# Substitutions in a minibinder against a Bacteroidota calcium-binding protein

The target is a calcium-binding protein from unclassified Bacteroidota, possibly a single domain of it.

Target sequence: MTKSKKEEIQHRIDYEIIVDAYGDHEVKMGWYYYMEEKLNFPFTATVEIEKRNGGKEMKKVEVLKMTGDEAFGEDMRVGVAFGEYIFEVPLLSLKNIEADEGTLEAMGDWRYWKGDIEFD

Starting binder sequence: SEVKEIIIESPESKMEELYKRIDEVVEKVKENGEKNVKIIVRDPDDDGEPQESFSELNIDLKLDEDGDVLIYVVDGDGDYLSFDPGFRFEKRN

Here is the predicted structure of the unmutated complex.
Amino acid sequence: MTKSKKEEIQHRIDYEIIVDAYGDHEVKMGWYYYMEEKLNFPFTATVEIEKRNGGKEMKKVEVLKMTGDEAFGEDMRVGVAFGEYIFEVPLLSLKNIEADEGTLEAMGDWRYWKGDIEFD
Amino acid sequence: SEVKEIIIESPESKMEELYKRIDEVVEKVKENGEKNVKIIVRDPDDDGEPQESFSELNIDLKLDEDGDVLIYVVDGDGDYLSFDPGFRFEKRN
């Protein structure tokens, strides 16, 4: 991550996402509503799976919606298609995200905030 | 090792009741020390077809060395997606 890009992320956090937040709950509210606005569903990502033979691989899944609410725990959650069901997974468990620029930017902002420093 | 199979019939409209029952099974697995348990969840009103085919969700529970229950959901290809206890899901239309 370049210095200029890091400065842009920090500016969005301070002035758009958690502006006027005074405690953990308000910080989470800021993030929840920011992500709800910015993530454009559906998009594609990969998640870790275990094969029947015991090996682990990454599988492409369709990410369909945010789940939960502003009172989330350690991570926000999204619904992914798996078989005939939609399962909630942690947002940070998504890898190799294939999405529009706005979705990728919001994911990068969240990863930066959580200390999961991945290149966009 | 022995696999114990539990069948839960739960309509889509009763998901909170289903979560309670899954949590109860998880706690019994912990208490009884059962190594491998399979939960099969069936929606009795599924797909609307009068045929015998039935959409179902297969959940494998495994007790690890530390006494924690590992939760795996099995897809139609036999791949496992792992979860922490308390995971949420819904049927895709």
């Amino acid at each position: 991550m370049t210095k200029s890009k890091k400065e842009e992320i920090q500016h969005r956090i301070d002035y758009e996402i958690i502006v006027d937040a005074y405690g953990d709950h308000e910080v989470k509210m800021g993030w929840y509503y920011y992500m709800e606005e910015k993530l454009n569903f559906p998009f594609t990502a990969t998640v870790e799976i275990e094969k029947r033979n015991g090996g682990k691989e990454m599988k492409k899944v369709e990410v369909l919606k945010m789940t939960g609410d502003e009172a989330f725990g350690e991570d926000m959650r999204v619904g992914v298609a798996f078989g005939e069901y939609i399962f909630e997974v942690p947002l940070l468990s998504l890898k190799n995200i294939e999405a529009d620029e706005g979705t990728l930017e919001a994911m990068g902002d969240w990863r930066y905030w959580k200390g999961d420093i991945e290149f966009d | 090792s022995e696999v114990k199979e539990i069948i839960i019939e739960s309509p889509e409209s009763k998901m909170e009741e289903l979560y309670k029952r899954i949590d109860e099974v998880v706690e019994k697995v912990k208490e009884n020390g059962e190594k491998n348990v399979k939960i099969i969840v069936r929606d009795p009103d599924d797909d609307g077809e009068p045929q015998e085919s039935f959409s179902e969700l297969n959940i494998d529970l495994k007790l690890d060395e530390d006494g924690d229950v590992l939760i795996y959901v099995v897809d139609g290809d036999g791949d496992y997606l792992s979860f922490d206890p308390g995971f949420r899901f819904e049927k895709r239309n």

All structures and binding outcomes here are computed predictions, not measurements.

## F89Q

If F89Q is introduced into the starting binder, our initial baseline, predicted binding falls sharply. F89, on strand 6, packs against target Y85 and F87, whereas the glutamine variant has no reliable bound pose. A polar amide is probably a poor replacement for a ring on this aromatic surface. The baseline keeps F89.

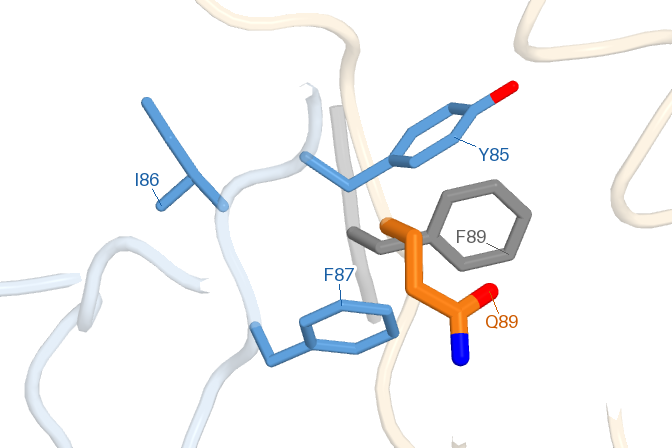
Close-up of F89Q with target Y85, I86 and F87, showing the old side chain in gray, the new one in orange and target residues in blue. Each close-up shows one of several predicted models, with close polar atoms joined by dashes; the text follows the consensus of the predictions, so the two can differ.

## L81E

The model estimates that L81E greatly diminishes binding. Binder L81, on strand 5, rests on target V47 and F82; with glutamate, the complex cannot be modelled confidently. The substitution removes a hydrophobic side chain and brings charge to a nonpolar patch, and it is dropped.

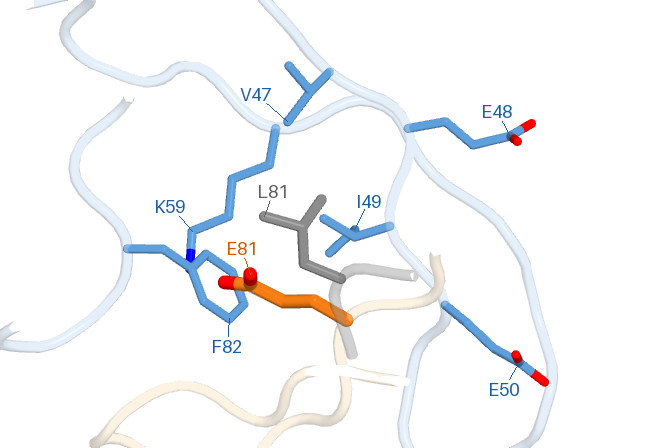
L81E laid onto the earlier design's pose, with target V47, I49, K59 and F82 among the residues drawn.

## L81A

With L81A, binding drops steeply, per the model, and the pose is again uncertain. Alanine adds no charge, so the two results together suggest that leucine's nonpolar bulk is needed to cover target V47 and F82. L81 stays.

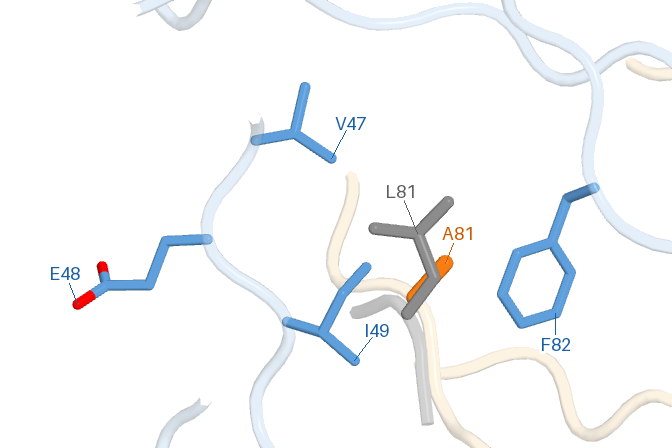
L81A with target V47, E48, I49 and F82.

## D77I

The takeaway for D77I is that predicted binding deteriorates badly. Binder D77 sits in a loop and only grazes target K59, yet the isoleucine variant finds no dependable pose and is discarded. So light a contact does not explain the loss, although aspartate may support the loop's shape or favorable local charge.

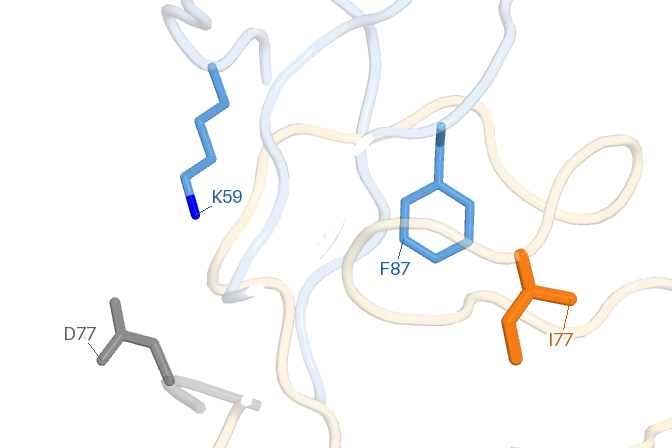
D77I laid onto the earlier design's pose, with target K59 and F87.

## D79P

As a variant of the baseline, D79P is predicted to be a far weaker binder. D79, on strand 5, packs against target I49 and K51 and forms salt bridges with K51 and K59. Proline cannot make these bridges and may also distort the strand. No convincing complex emerges, and D79 is retained.

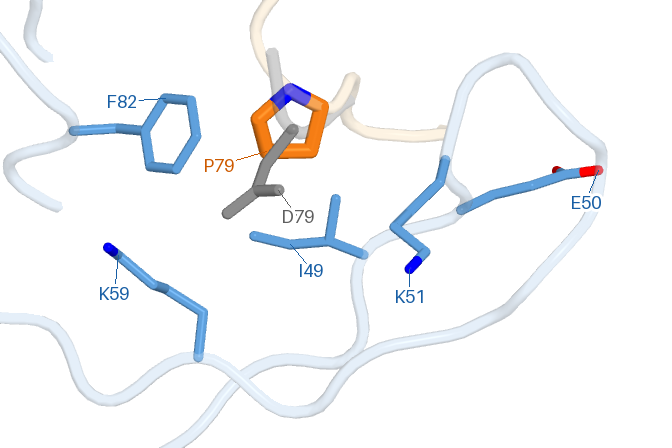
D79P with target I49, E50, K51, K59 and F82.

## D79Y

For D79Y, the computed result is a large loss of binding relative to the baseline, again without a trustworthy pose. Tyrosine generally suits strands, so the likelier cause shared with proline is removal of the carboxylate between target K51 and K59. The baseline is unchanged.

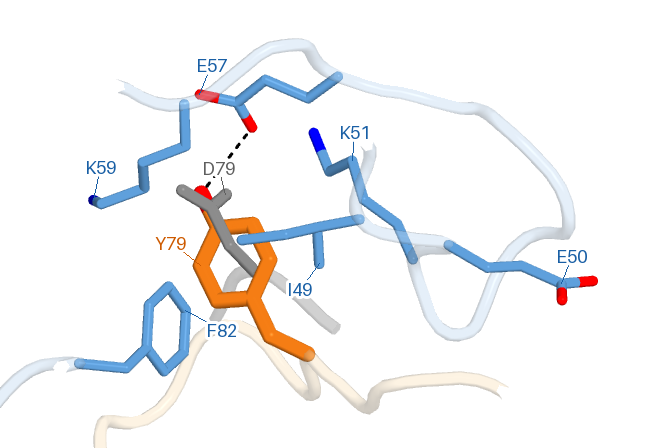
D79Y with nearby target residues, including I49, K51, K59 and F82.

## Y80M

If Y80M is introduced, predicted binding improves. Binder Y80, on strand 5, makes a backbone hydrogen bond with target E50 and packs against E50, K51 and R52. Methionine keeps only the hydrogen bond and packing with E50, and binder F87 also loses contact with target F87. These losses do not explain the gain, though a flexible side chain may fit the strand pairing more easily. Y80M enters the baseline.

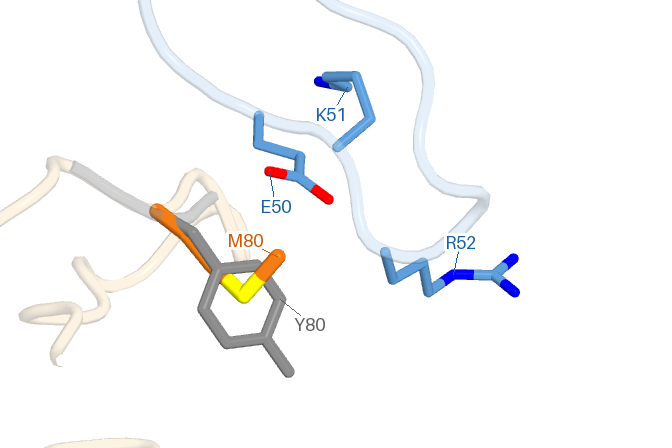
Y80M with target E50, K51 and R52.

## D75N

The model estimates that D75N leaves binding about the same. On binder strand 4, asparagine preserves the packing against target F82 but not the salt bridge with K59. The baseline's bridge from binder D77 to K59 also disappears, while binder D79 gains contact with F82. Both bridges appear dispensable, perhaps because D79 still supplies negative charge. The substitution is not adopted.

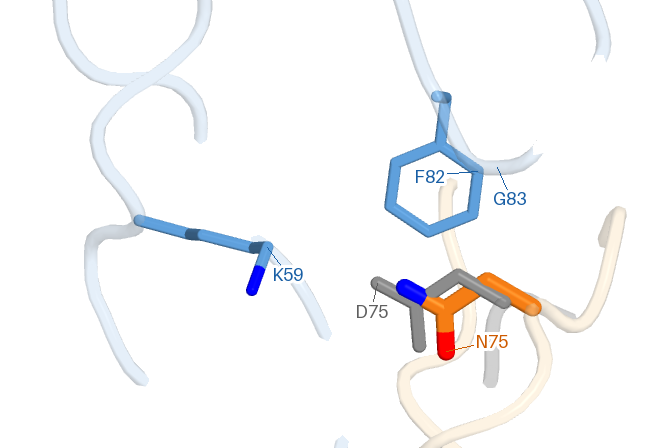
D75N with target K59, F82 and G83.

## R92K

With R92K, binding holds roughly steady, per the model. R92, in the binder's C-terminal loop, forms a salt bridge with target E62, makes a backbone hydrogen bond with E84, and packs against A81, Y85 and I86. Lysine loses E62 and A81, keeps the rest and adds packing on E84. The E62 bridge therefore seems optional, but the baseline keeps R92.

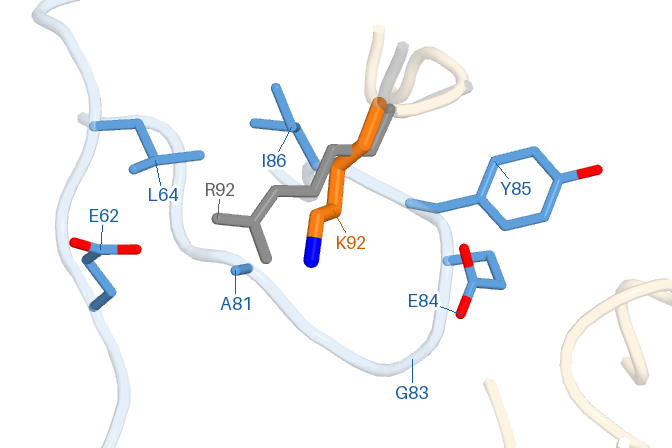
R92K with surrounding target residues, including E62, A81, E84, Y85 and I86.

## D45A

The takeaway for D45A is essentially unchanged predicted binding. Neither aspartate nor alanine at this binder loop position touches the target consistently, which fits the neutral outcome. It is not carried forward.

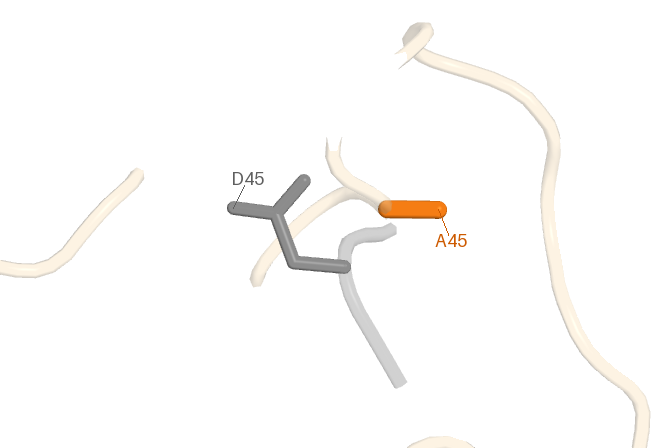
D45A, with no target residue close enough to be drawn.

## L57R

As a variant of the baseline, L57R is expected to bind much more weakly. Binder L57, on strand 3, packs against target Y85 and F87, while arginine leaves the binder without a credible placement. A long, charged side chain probably fits poorly against these rings. L57 remains.

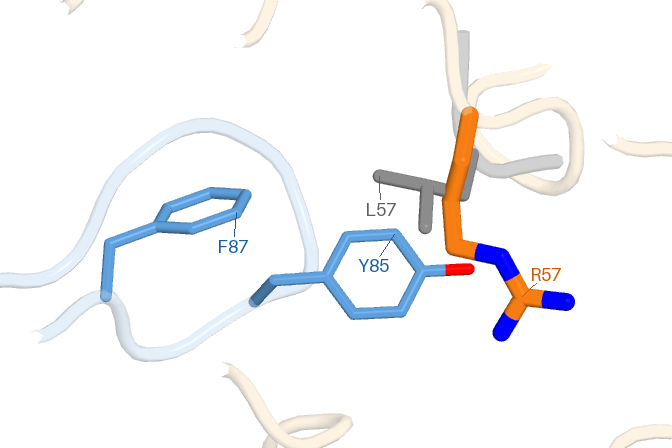
L57R with target Y85 and F87.

## L57F

For L57F, the modelled result is a loss of binding, milder than with arginine. Phenylalanine still packs against target Y85 but no longer against F87, and binder D77 loses its salt bridge with target K59. Leucine's shape thus appears to matter as well as its hydrophobicity, and the baseline keeps it.

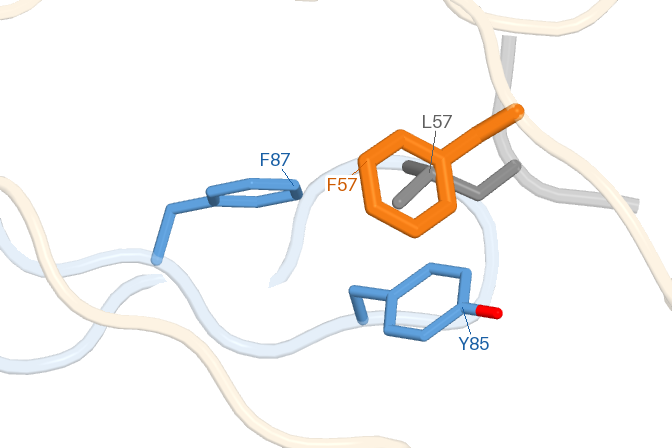
L57F with target Y85 and F87.

## V73F

If V73F is introduced, predicted binding barely changes. Binder V73, on strand 4, contacts target F82 and F87, whereas phenylalanine contacts only F87. The site apparently tolerates a larger nonpolar residue without benefiting from it, so V73 stays.

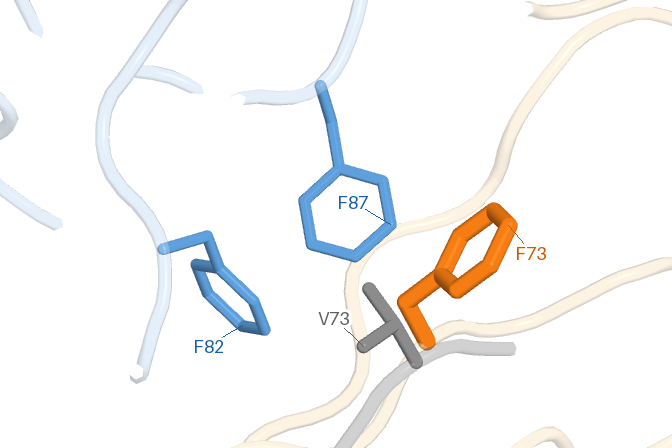
V73F with target F82 and F87.

## S82R

The model estimates that S82R boosts binding. Neither serine nor arginine at this strand 5 position has a persistent target contact, so contacts offer no explanation. An indirect effect on the acidic binder's charge or strand stability is possible. S82R joins Y80M in the baseline.

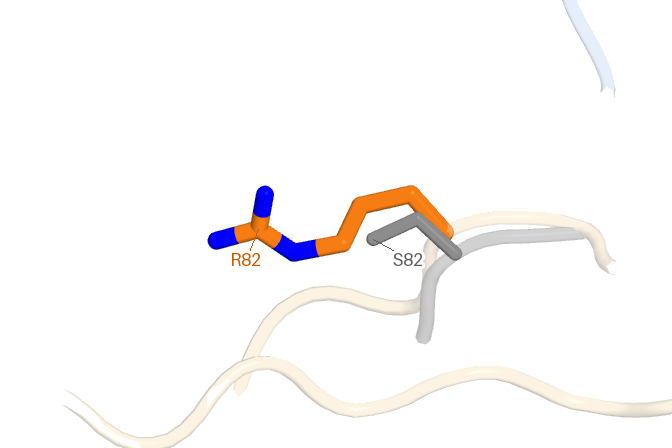
S82R, with no target residue near enough to be shown.

## V73D

With V73D, binding drops heavily, per the model. Aspartate keeps contact with target F82 and gains a salt bridge with K59, but loses F87. Elsewhere, binder Y72 loses a hydrogen bond to target E50, binder D75 leaves target F82, and binder L81 gains contact with target F87. Since valine and phenylalanine both suit this site, placing a charge beside the aromatic patch probably costs more than the bridge returns. V73D is rejected.

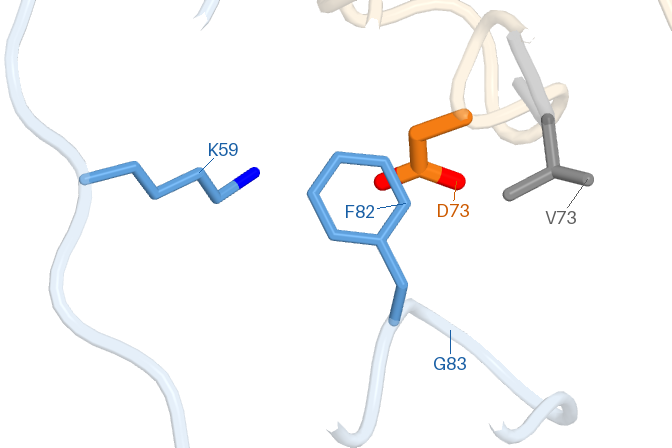
V73D with the old binder laid onto the new pose, showing target K59, F82 and G83.

## F83L

The takeaway for F83L is that predicted binding improves. At this binder loop position, leucine packs against target F87, as phenylalanine does. The contacts that change belong to binder F87, which leaves target R77, E88 and V89 and regains target F87. The smaller leucine may let that ring settle onto the aromatic patch. F83L is carried forward.

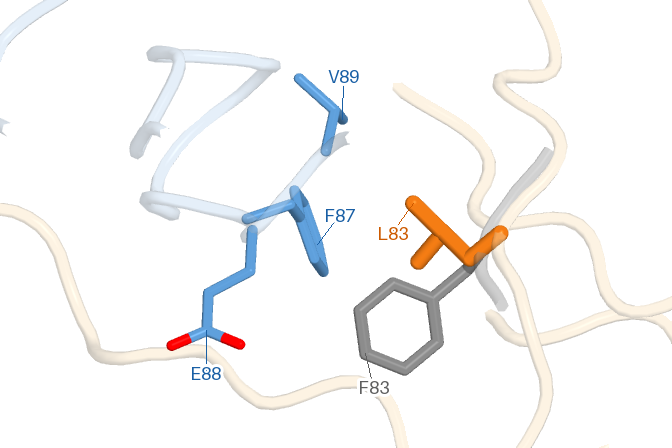
F83L with target F87, E88 and V89.

## The resulting design

The best design combines Y80M, S82R and F83L. It has a confidently modelled interface and is predicted to bind far better than the starting binder.

Final sequence: SEVKEIIIESPESKMEELYKRIDEVVEKVKENGEKNVKIIVRDPDDDGEPQESFSELNIDLKLDEDGDVLIYVVDGDGDMLRLDPGFRFEKRN

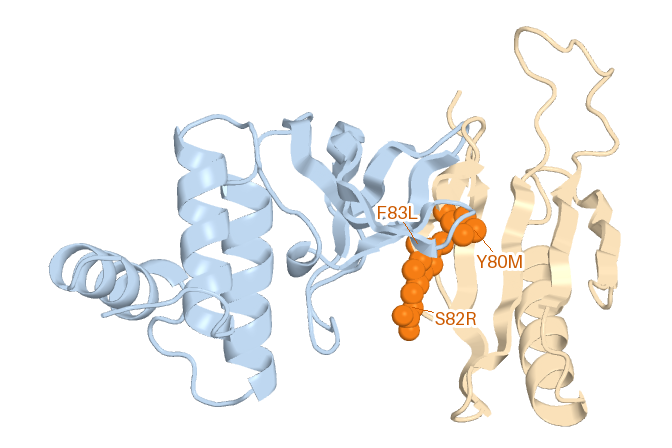
The whole final complex, with the target in pale blue, the binder in pale orange and side chains that differ from the start as orange spheres.

## What the predictions favor

The predictions favor nonpolar coverage of target V47, F82, Y85 and F87. Binder L81 covers V47 and F82, while L57 and F89 lie against Y85 and F87. Position 73 accepts valine or phenylalanine, and position 83 prefers leucine to phenylalanine.

Backbone hydrogen bonds join binder M80, R88, E90 and R92 to target E50, E88, I86 and E84, respectively. Methionine is favored over tyrosine at binder position 80, and arginine over serine at 82, for reasons the contacts leave open.

Among the charged binder residues tested, D79, facing target K51 and K59, appears important, and D77 does not tolerate isoleucine. The salt bridges from D75 and R92 look expendable when the replacement is conservative.

The changes to avoid in the binder are charge at 57, 73 or 81, a polar replacement for F89, shrinking L81, an aromatic ring at 57, and loss of the aspartate at 77 or 79.